Student: The target is an integrase from Bradyrhizobium, and the sequence may be one domain of it. What are the two chains?

Tutor: Residues are numbered sequentially along each chain.
Target: MNPKSKLYQPDHWRSRAEATRKKAEGLAYGKPRDRLLNVAIEYDKLARRAQEWQTRRSEDETWSEREL
Starting nanobody: EVQLQASGGGFVQPGGSLRLSCAASGYTSDVAAVGWFRQAPGKEREFVSAITGIPGGMTYYADSVKGRFTISRDNSKNTVYLQMNSLRAEDTATYYCAPGDLETILVRGNEIDYWGQGTQVTVSS

Co-folded model of the target and the binder:
């Protein structure tokens, strides 16, 4: 496990979510726009999971939580 | 640069099971997601499943495979698995795996142009 990986950094995923919403704002209403907005929601979920992983790791060294 | 290799295909009867493997080489700790895709003769390549790179990460499935396929990761082996249960004739295809960000895998799969060799899954009596 690489703790320096950007995948465990909540701000990485928050930045992806923001960038994805900005792309969607440039599209006309319709399915392509809606798909991007859904991806942004998934990036927000990943940000939360990365934050939970960091919090759990710092508070409980003896546990390697496997599920969210 | 990450390079992925799909394997584990074969011939199986309807209702049977197979486990596909997607093994990575190179630097894998920064791969945001891995997606499985499939292409049957005469059809467009379609999304099957994806898993994100963080521990306890998120999984995604096409509606046609939900409840029958399970995607997982083994980080110690840099490998993603696709467990395929309750196989049907309609699952017959060449299966491919590809790395990418989640947007690319979930909504822009048709823009992927770095497909490796796939692995053939044939479900037949």
């Amino acid at each position: 496990m690489n703790p320096k990986s950007k995948l465990y950094q909540p701000d990485h995923w928050r930045s992806r979510a923001e960038a994805t919403r900005k792309k969607a704002e440039g599209l006309a209403y319709g399915k392509p726009r809606d798909r991007l907005l859904n991806v942004a929601i998934e990036y927000d979920k990943l940000a939360r999971r990365a934050q939970e992983w960091q919090t759990r790791r710092s508070e409980d060294e003896t546990w390697s939580e496997r599920e969210l | 640069e990450v390079q992925l290799q799909a394997s584990g295909g074969g011939f199986v009867q309807p209702g049977g099971s197979l486990r596909l493997s997607c093994a990575a080489s190179g630097y894998t700790s920064d791969v945001a997601a891995v997606g499985w895709f499939r292409q049957a003769p005469g059809k467009e390549r379609e999304f099957v499943s994806a898993i994100t790179g963080i521990p306890g990460g998120m999984t995604y499935y096409a509606d046609s495979v939900k409840g029958r396929f399970t995607i997982s990761r083994d980080n110690s082996k840099n490998t993603v698995y696709l467990q395929m249960n309750s196989l049907r004739a309609e699952d017959t295809a060449t299966y491919y795996c590809a790395p990418g960000d989640l947007e690319t895998i979930l909504v822009r799969g048709n823009e992927i142009d770095y497909w490796g060799q796939g692995t053939q899954v044939t479900v037949s009596s």
Every structure and every binding result here is computed, not measured.

Student: The first design makes three swaps: G53S in CDR2, plus R108W and N110G in CDR3. What did the old residues touch?

Tutor: G53 only grazes the target's L7 and Y8, while R108 and N110 have no steady contact. Computed binding stays about level, so the start remains the best design so far. W108 now rests against the target's L36, but E103 loses its own contact there, which may cancel the benefit.

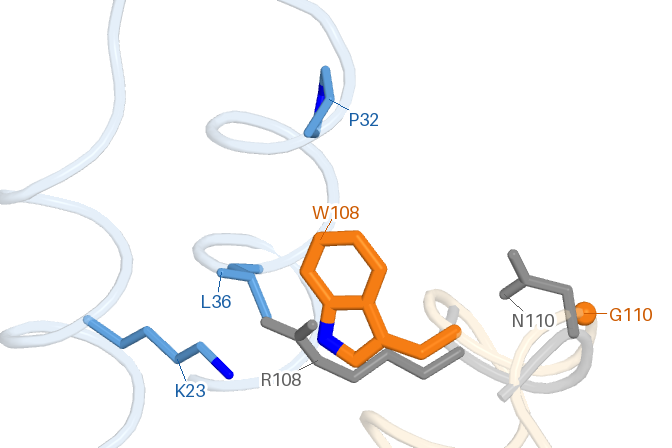
R108W and N110G, with old side chains gray, new ones orange, and the target's K23, P32 and L36 blue. Each close-up shows one of several predicted models, with close polar atoms joined by dashes; the text follows the consensus of the predictions, so the two can differ.

Student: Next, V31W in CDR1, M58Y in CDR2 and D101W in CDR3. V31 brushes the target's L7, M58 lies against K45 and L46, and D101 forms a salt bridge with R16. What happens?

Tutor: Computed binding goes up, and this becomes the best design so far. Y58 keeps both of M58's contacts. W101 gives up the salt bridge but lies against the target's H12, R16 and Y43. Broad aromatic contact may help, though the three swaps can't be separated here.

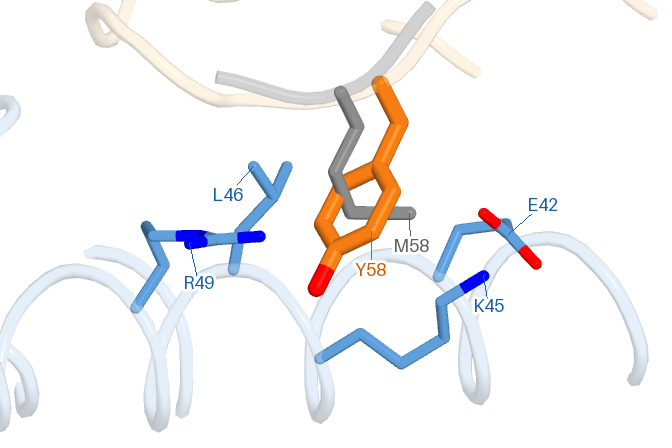
M58Y beside the target's E42, K45, L46 and R49.

Student: What about S29L with D30Y, both in CDR1? S29 lightly touches the target's L7, and D30 hydrogen-bonds to S5.

Tutor: Computed binding drops sharply, and the best stays put. The model settles on no reliable position for this variant, so new contacts can't be read. Both replacements are bulkier and D30's charge is gone; either could be to blame.

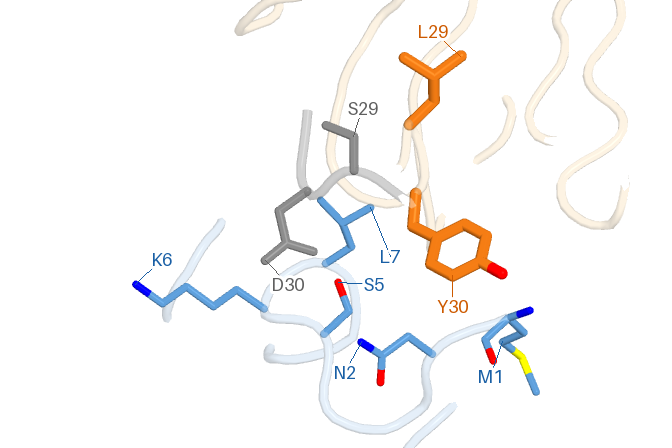
S29L and D30Y, laid onto the earlier design's pose, near the target's M1, N2, S5, K6 and L7.

Student: Now Y58M and W101D. That puts back two starting residues, taking away Y58's contact with the target's K45 and L46 and W101's with H12, R16 and Y43.

Tutor: Computed binding goes down, so both aromatics stay in the best design so far. M58 still covers K45 and L46 and adds R49, while D101 only grazes R16 and Y43. Since W31 is still present, it doesn't seem able to hold the earlier gain by itself.

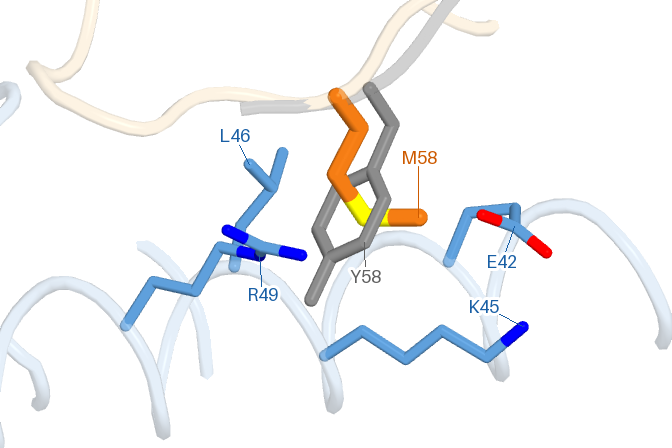
Y58M beside the target's E42, K45, L46 and R49.

Student: The next design takes A32G in CDR1 with E103K and V107F in CDR3. What is at stake?

Tutor: A32 sits against the target's W13 and V107 against R35. E103 forms a salt bridge with R16 and a hydrogen bond to Y43. Computed binding falls a long way, and the best is unchanged. No dependable pose emerges. A likely contributor is E103K, which sets a positive charge near the target's R16 and K23, but the swaps weren't tested apart.

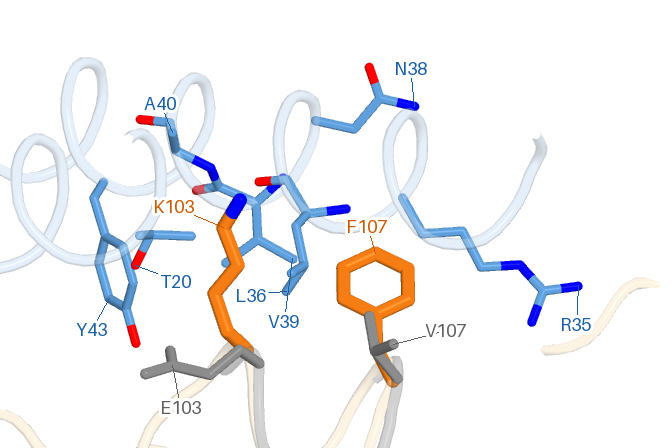
E103K and V107F, laid onto the earlier design's pose, near the target's T20, R35, L36, N38, V39, A40 and Y43.

Student: And W31I, V34I and W101D together? W31 brushes the target's L7, V34 touches nothing steadily, and W101 covers H12, R16 and Y43.

Tutor: Computed binding hardly moves, and the best stays as it was. I31 still brushes L7, I34 remains out of contact, and D101 only skims Y43. Losing W101 costs nothing visible in this company. Y58 is still here, unlike in the Y58M design, which hints that position 58 carried much of the earlier gain.

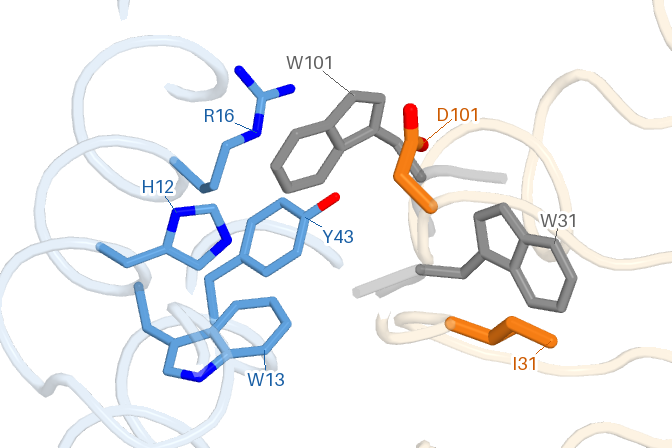
W31I and W101D near the target's H12, W13, R16 and Y43.

Student: D30T and T52V come next. D30 hydrogen-bonds to the target's S5, and T52, in CDR2, lies against L46.

Tutor: Computed binding goes down, and the best holds. V52 keeps its place against L46, but T30 has no steady contact, and W101 loses H12. The lost aspartate contact is the more visible suspect, though T52V isn't cleared.

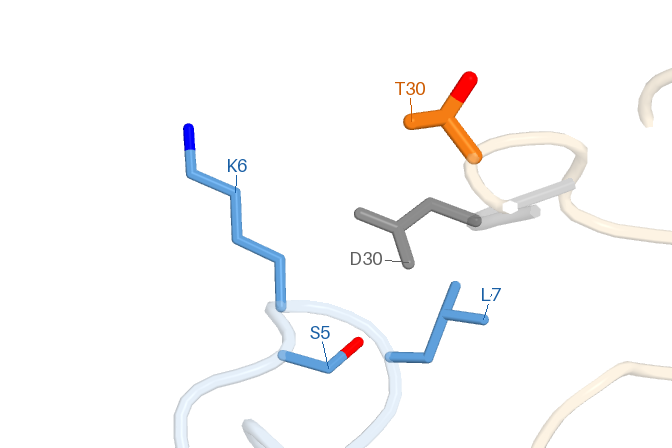
D30T near the target's S5, K6 and L7.

Student: Then P55A in CDR2, again with W101D. P55 sits against the target's Y8 and W53.

Tutor: Down again for computed binding; neither swap is kept. A55 merely grazes Y8 and R49, while D101 regains a salt bridge with R16. That salt bridge doesn't rescue the design, so the thinner nonpolar contact at position 55 may matter.

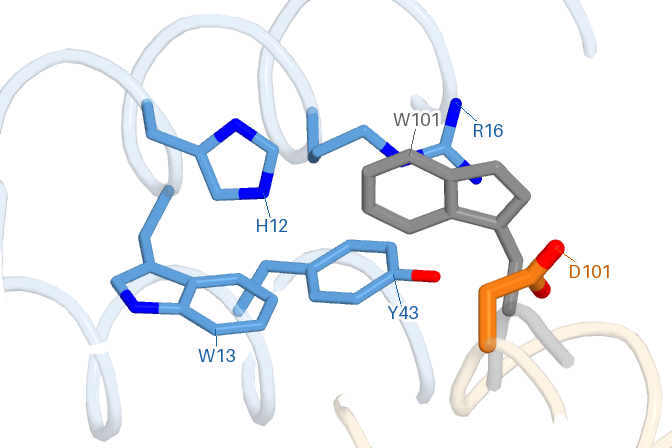
W101D near the target's H12, W13, R16 and Y43.

Student: S29A and Y58I? S29 grazes the target's L7, and Y58 covers K45 and L46.

Tutor: Computed binding goes down, leaving the best as it was. A29 loses its light touch. I58 holds K45 and L46 and adds R49, yet I54 lets go of W53. As with methionine, a purely greasy side chain at 58 may suit the charged surroundings of K45 and E42 poorly.

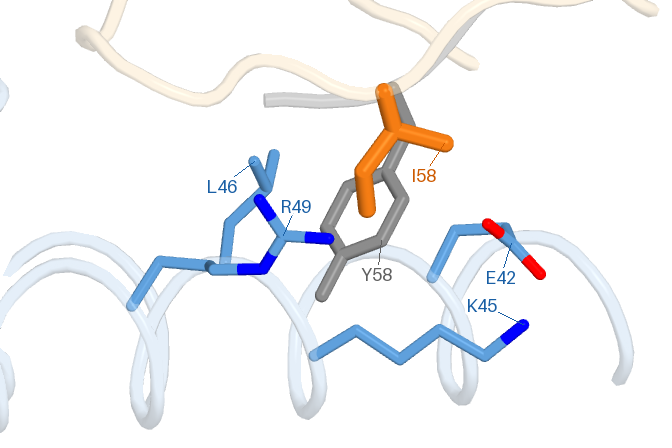
Y58I beside the target's E42, K45, L46 and R49.

Student: Now G53I with L102T. G53 barely meets the target's L7. L102, in CDR3, lies against Y43, and its backbone hydrogen-bonds to the same residue.

Tutor: Computed binding drops steeply, and the best is kept. There is no trustworthy pose to read. Threonine is smaller and more polar than leucine, so weaker contact with Y43 is plausible, but G53I could equally be responsible.

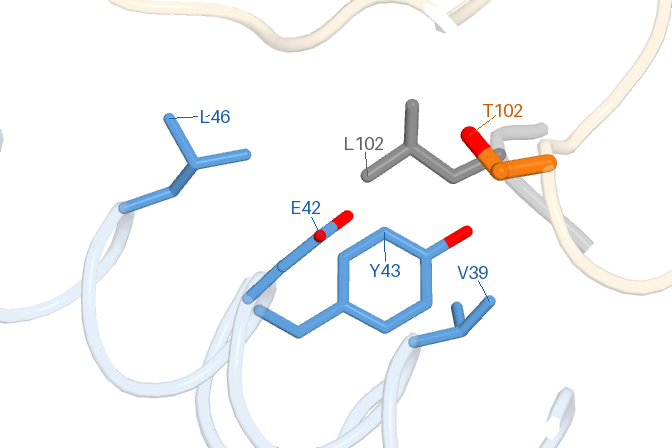
L102T near the target's V39, E42, Y43 and L46.

Student: What of T28I, W101D and E103D? T28, in CDR1, has no steady contact, W101 covers H12, R16 and Y43, and E103 pairs with R16 and Y43.

Tutor: Computed binding falls far, so nothing carries forward. Again the pose is unreliable. E103D keeps the negative charge on a shorter side chain, which may reach the target's R16 less well. The three swaps remain entangled.

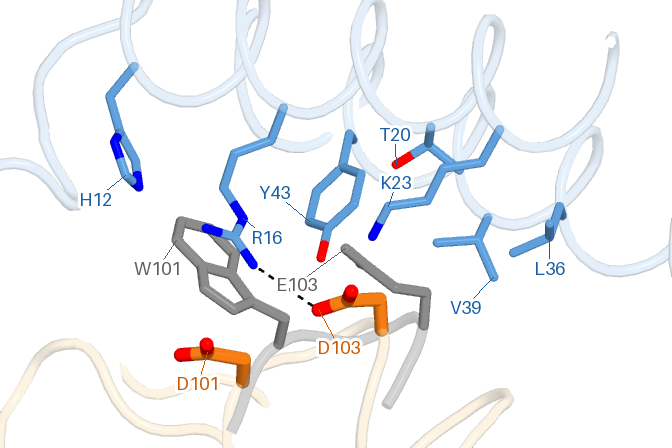
W101D and E103D near the target's H12, R16, T20, K23, L36, V39 and Y43.

Student: G53Q and Y58Q, both in CDR2? G53 grazes L7, and Y58 lies on K45 and L46.

Tutor: Computed binding goes up, and this is the new best design so far. Q53 now rests against the target's L7. Q58 keeps K45 and L46 and hydrogen-bonds to E42, at both its side chain and its backbone. Glutamine's polar end probably suits E42, though G53Q may share the credit.

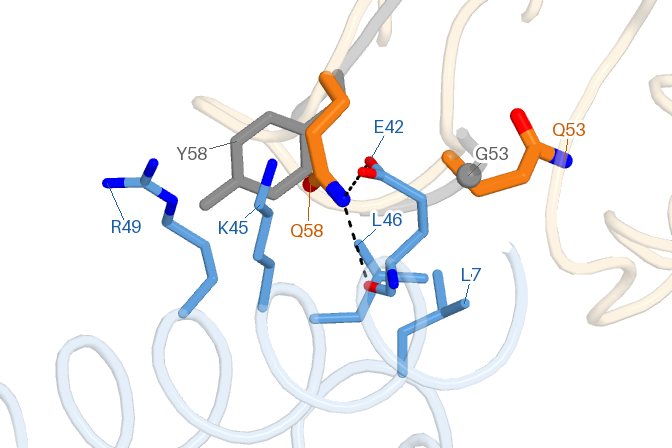
G53Q and Y58Q near the target's L7, E42, K45, L46 and R49.

Student: On that background, S29G and V107F. S29 has no steady contact, and V107 lies against the target's R35.

Tutor: Computed binding goes up once more, and both swaps join the best design so far. F107 keeps R35 and adds V39, while G29 lightly touches L7. The larger nonpolar ring against V39 is a reasonable explanation, but S29G came along with it.

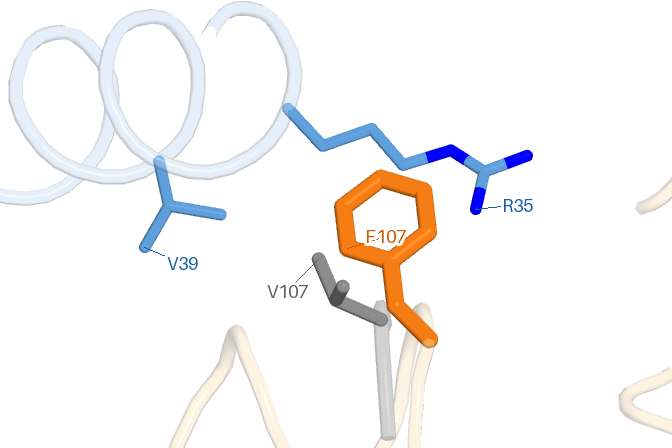
V107F near the target's R35 and V39.

Student: A32Q and G56K? A32 sits against the target's W13, and the backbone of G56, in CDR2, hydrogen-bonds to R49.

Tutor: A large fall in computed binding; the best remains. The model gives no firm pose. K56 would bring a positive charge near the target's R49, a probable source of repulsion, but A32Q can't be excused.

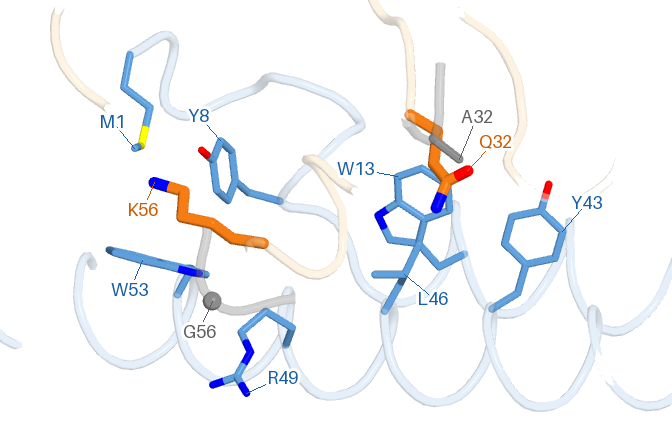
A32Q and G56K, laid onto the earlier design's pose, near the target's M1, Y8, W13, Y43, L46, R49 and W53.

Student: W31V, V34I and F107V next. W31 brushes L7 and W13, V34 touches nothing steadily, and F107 lies against R35 and V39.

Tutor: Computed binding goes down by a wide margin, and the best stands. V31 still brushes L7, I34 stays out of contact, and V107 holds R35 but not V39. Q53 also leaves L7. Lost nonpolar surface may contribute, yet these modest changes don't fully explain so large a fall.

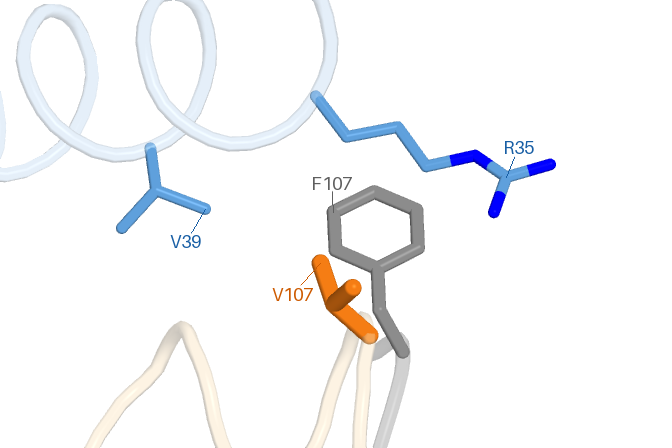
F107V near the target's R35 and V39.

Student: W31F and A32G, side by side in CDR1? W31 brushes L7 and W13; A32 rests on W13.

Tutor: Computed binding sinks far below the best, which is kept. F31 makes the same light touches, but G32 only skims W13. P55's backbone also loses its hydrogen bond to W53. Removing alanine's small nonpolar side chain from W13 may hurt, although W31F isn't ruled out.

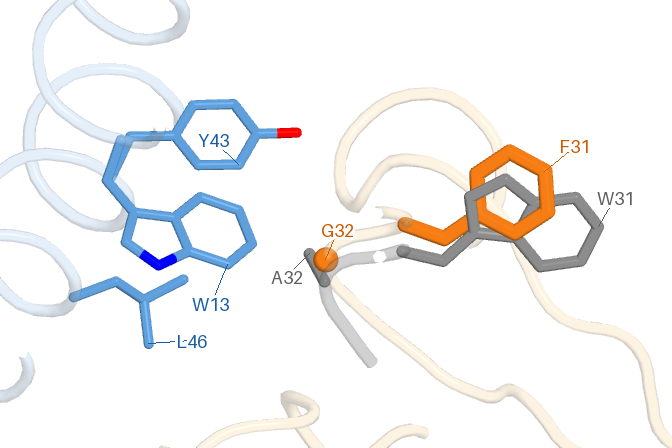
W31F and A32G near the target's W13, Y43 and L46.

Student: And D30N with A32H? D30 now lies against the target's K6, and A32 against W13.

Tutor: Computed binding plunges, with no change to the best. No pose can be relied on. D30N removes a negative charge beside the positive K6, and A32H puts a larger side chain at W13. Either could contribute.

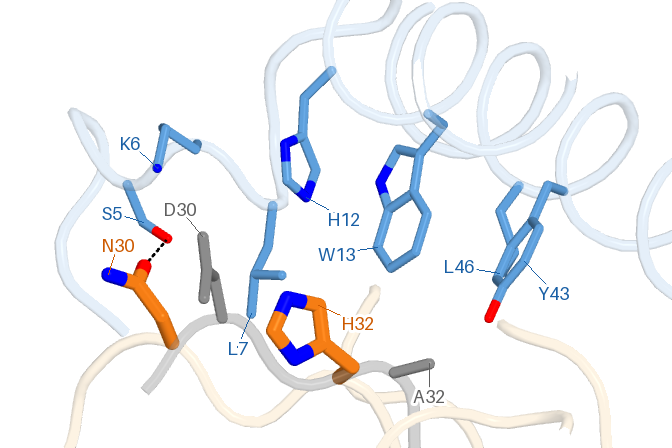
D30N and A32H near the target's S5, K6, L7, H12, W13, Y43 and L46.

Student: W31F again, now with G56W. W31 brushes L7 and W13, and G56's backbone hydrogen-bonds to R49.

Tutor: Much lower computed binding, so G56 stays. W56 does lie against the target's Y8, R49 and W53, but I54 loses Y8, A50 and W53. The big ring seems to take over contacts that I54 already made, rather than add to them.

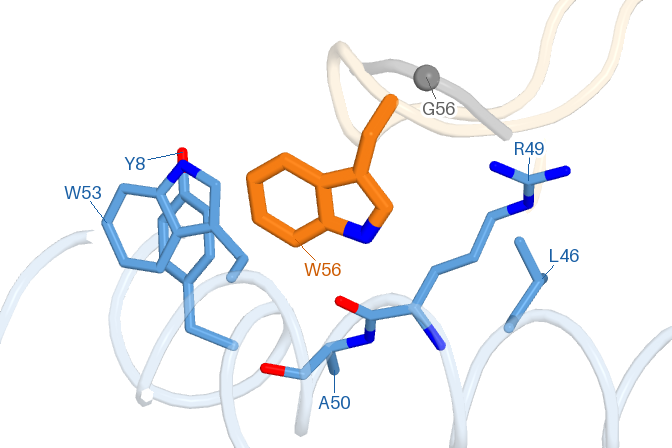
G56W near the target's Y8, L46, R49, A50 and W53.

Student: W101Y and F107D, both in CDR3? W101 covers W13, R16 and Y43; F107 covers R35 and V39.

Tutor: Computed binding drops heavily, and the best is untouched. Y101 keeps W13 and R16 but not Y43, and D107 has no steady contact. A charged aspartate is a poor replacement for phenylalanine against V39, though W101Y may add to the loss.

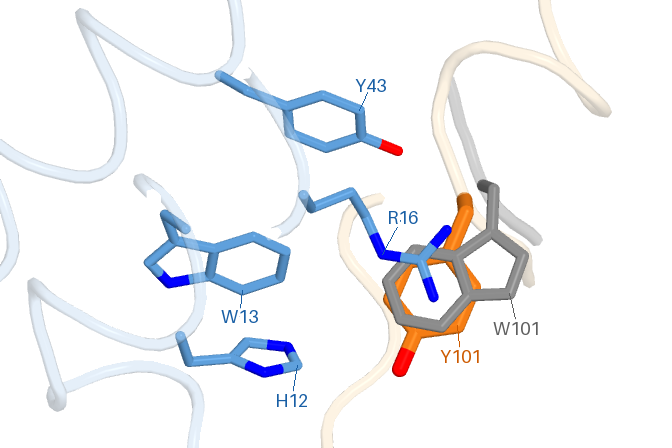
W101Y near the target's H12, W13, R16 and Y43.

Student: Which design is best overall?

Tutor: The one that gained S29G and V107F. Relative to the start it carries S29G, V31W, G53Q, M58Q, D101W and V107F, and its computed binding is far higher.
Final nanobody: EVQLQASGGGFVQPGGSLRLSCAASGYTGDWAAVGWFRQAPGKEREFVSAITQIPGGQTYYADSVKGRFTISRDNSKNTVYLQMNSLRAEDTATYYCAPGWLETILFRGNEIDYWGQGTQVTVSS

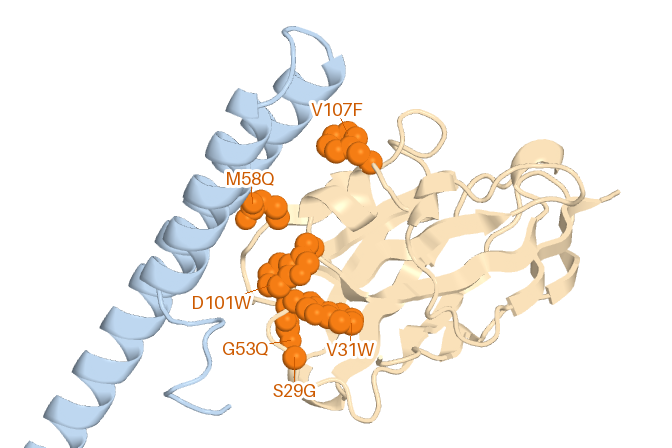
The whole final complex, with the target pale blue, the binder pale orange, and the side chains that differ from the start as orange spheres.

Student: So what does this target want from a binder?

Tutor: The predictions favor these choices, most of them inferred from swaps made together.

In CDR3, keep a glutamate at 103 for the target's R16 and Y43; both lysine and the shorter aspartate appear in designs that fall far. Keep leucine at 102 against Y43, and a large nonpolar side chain at 107 for R35 and V39. Tryptophan at 101 makes broad contact, but its value is less certain, since W101D once cost nothing.

In CDR2, position 58 favors a side chain that covers K45 and L46 and has a polar end near E42: glutamine looks best, tyrosine next, while methionine and isoleucine appear in weaker designs. Glutamine at 53 reaches L7. Keep proline at 55 against Y8 and W53, and glycine at 56, where both lysine and tryptophan accompany large losses.

In CDR1, keep alanine at 32 against W13, because glycine, glutamine and histidine all appear in designs that fall far. Keep aspartate at 30 near K6, and something small at 29.

Avoid adding positive charge near R16, K23 or R49, and avoid bulk where a neighbor already fills the space.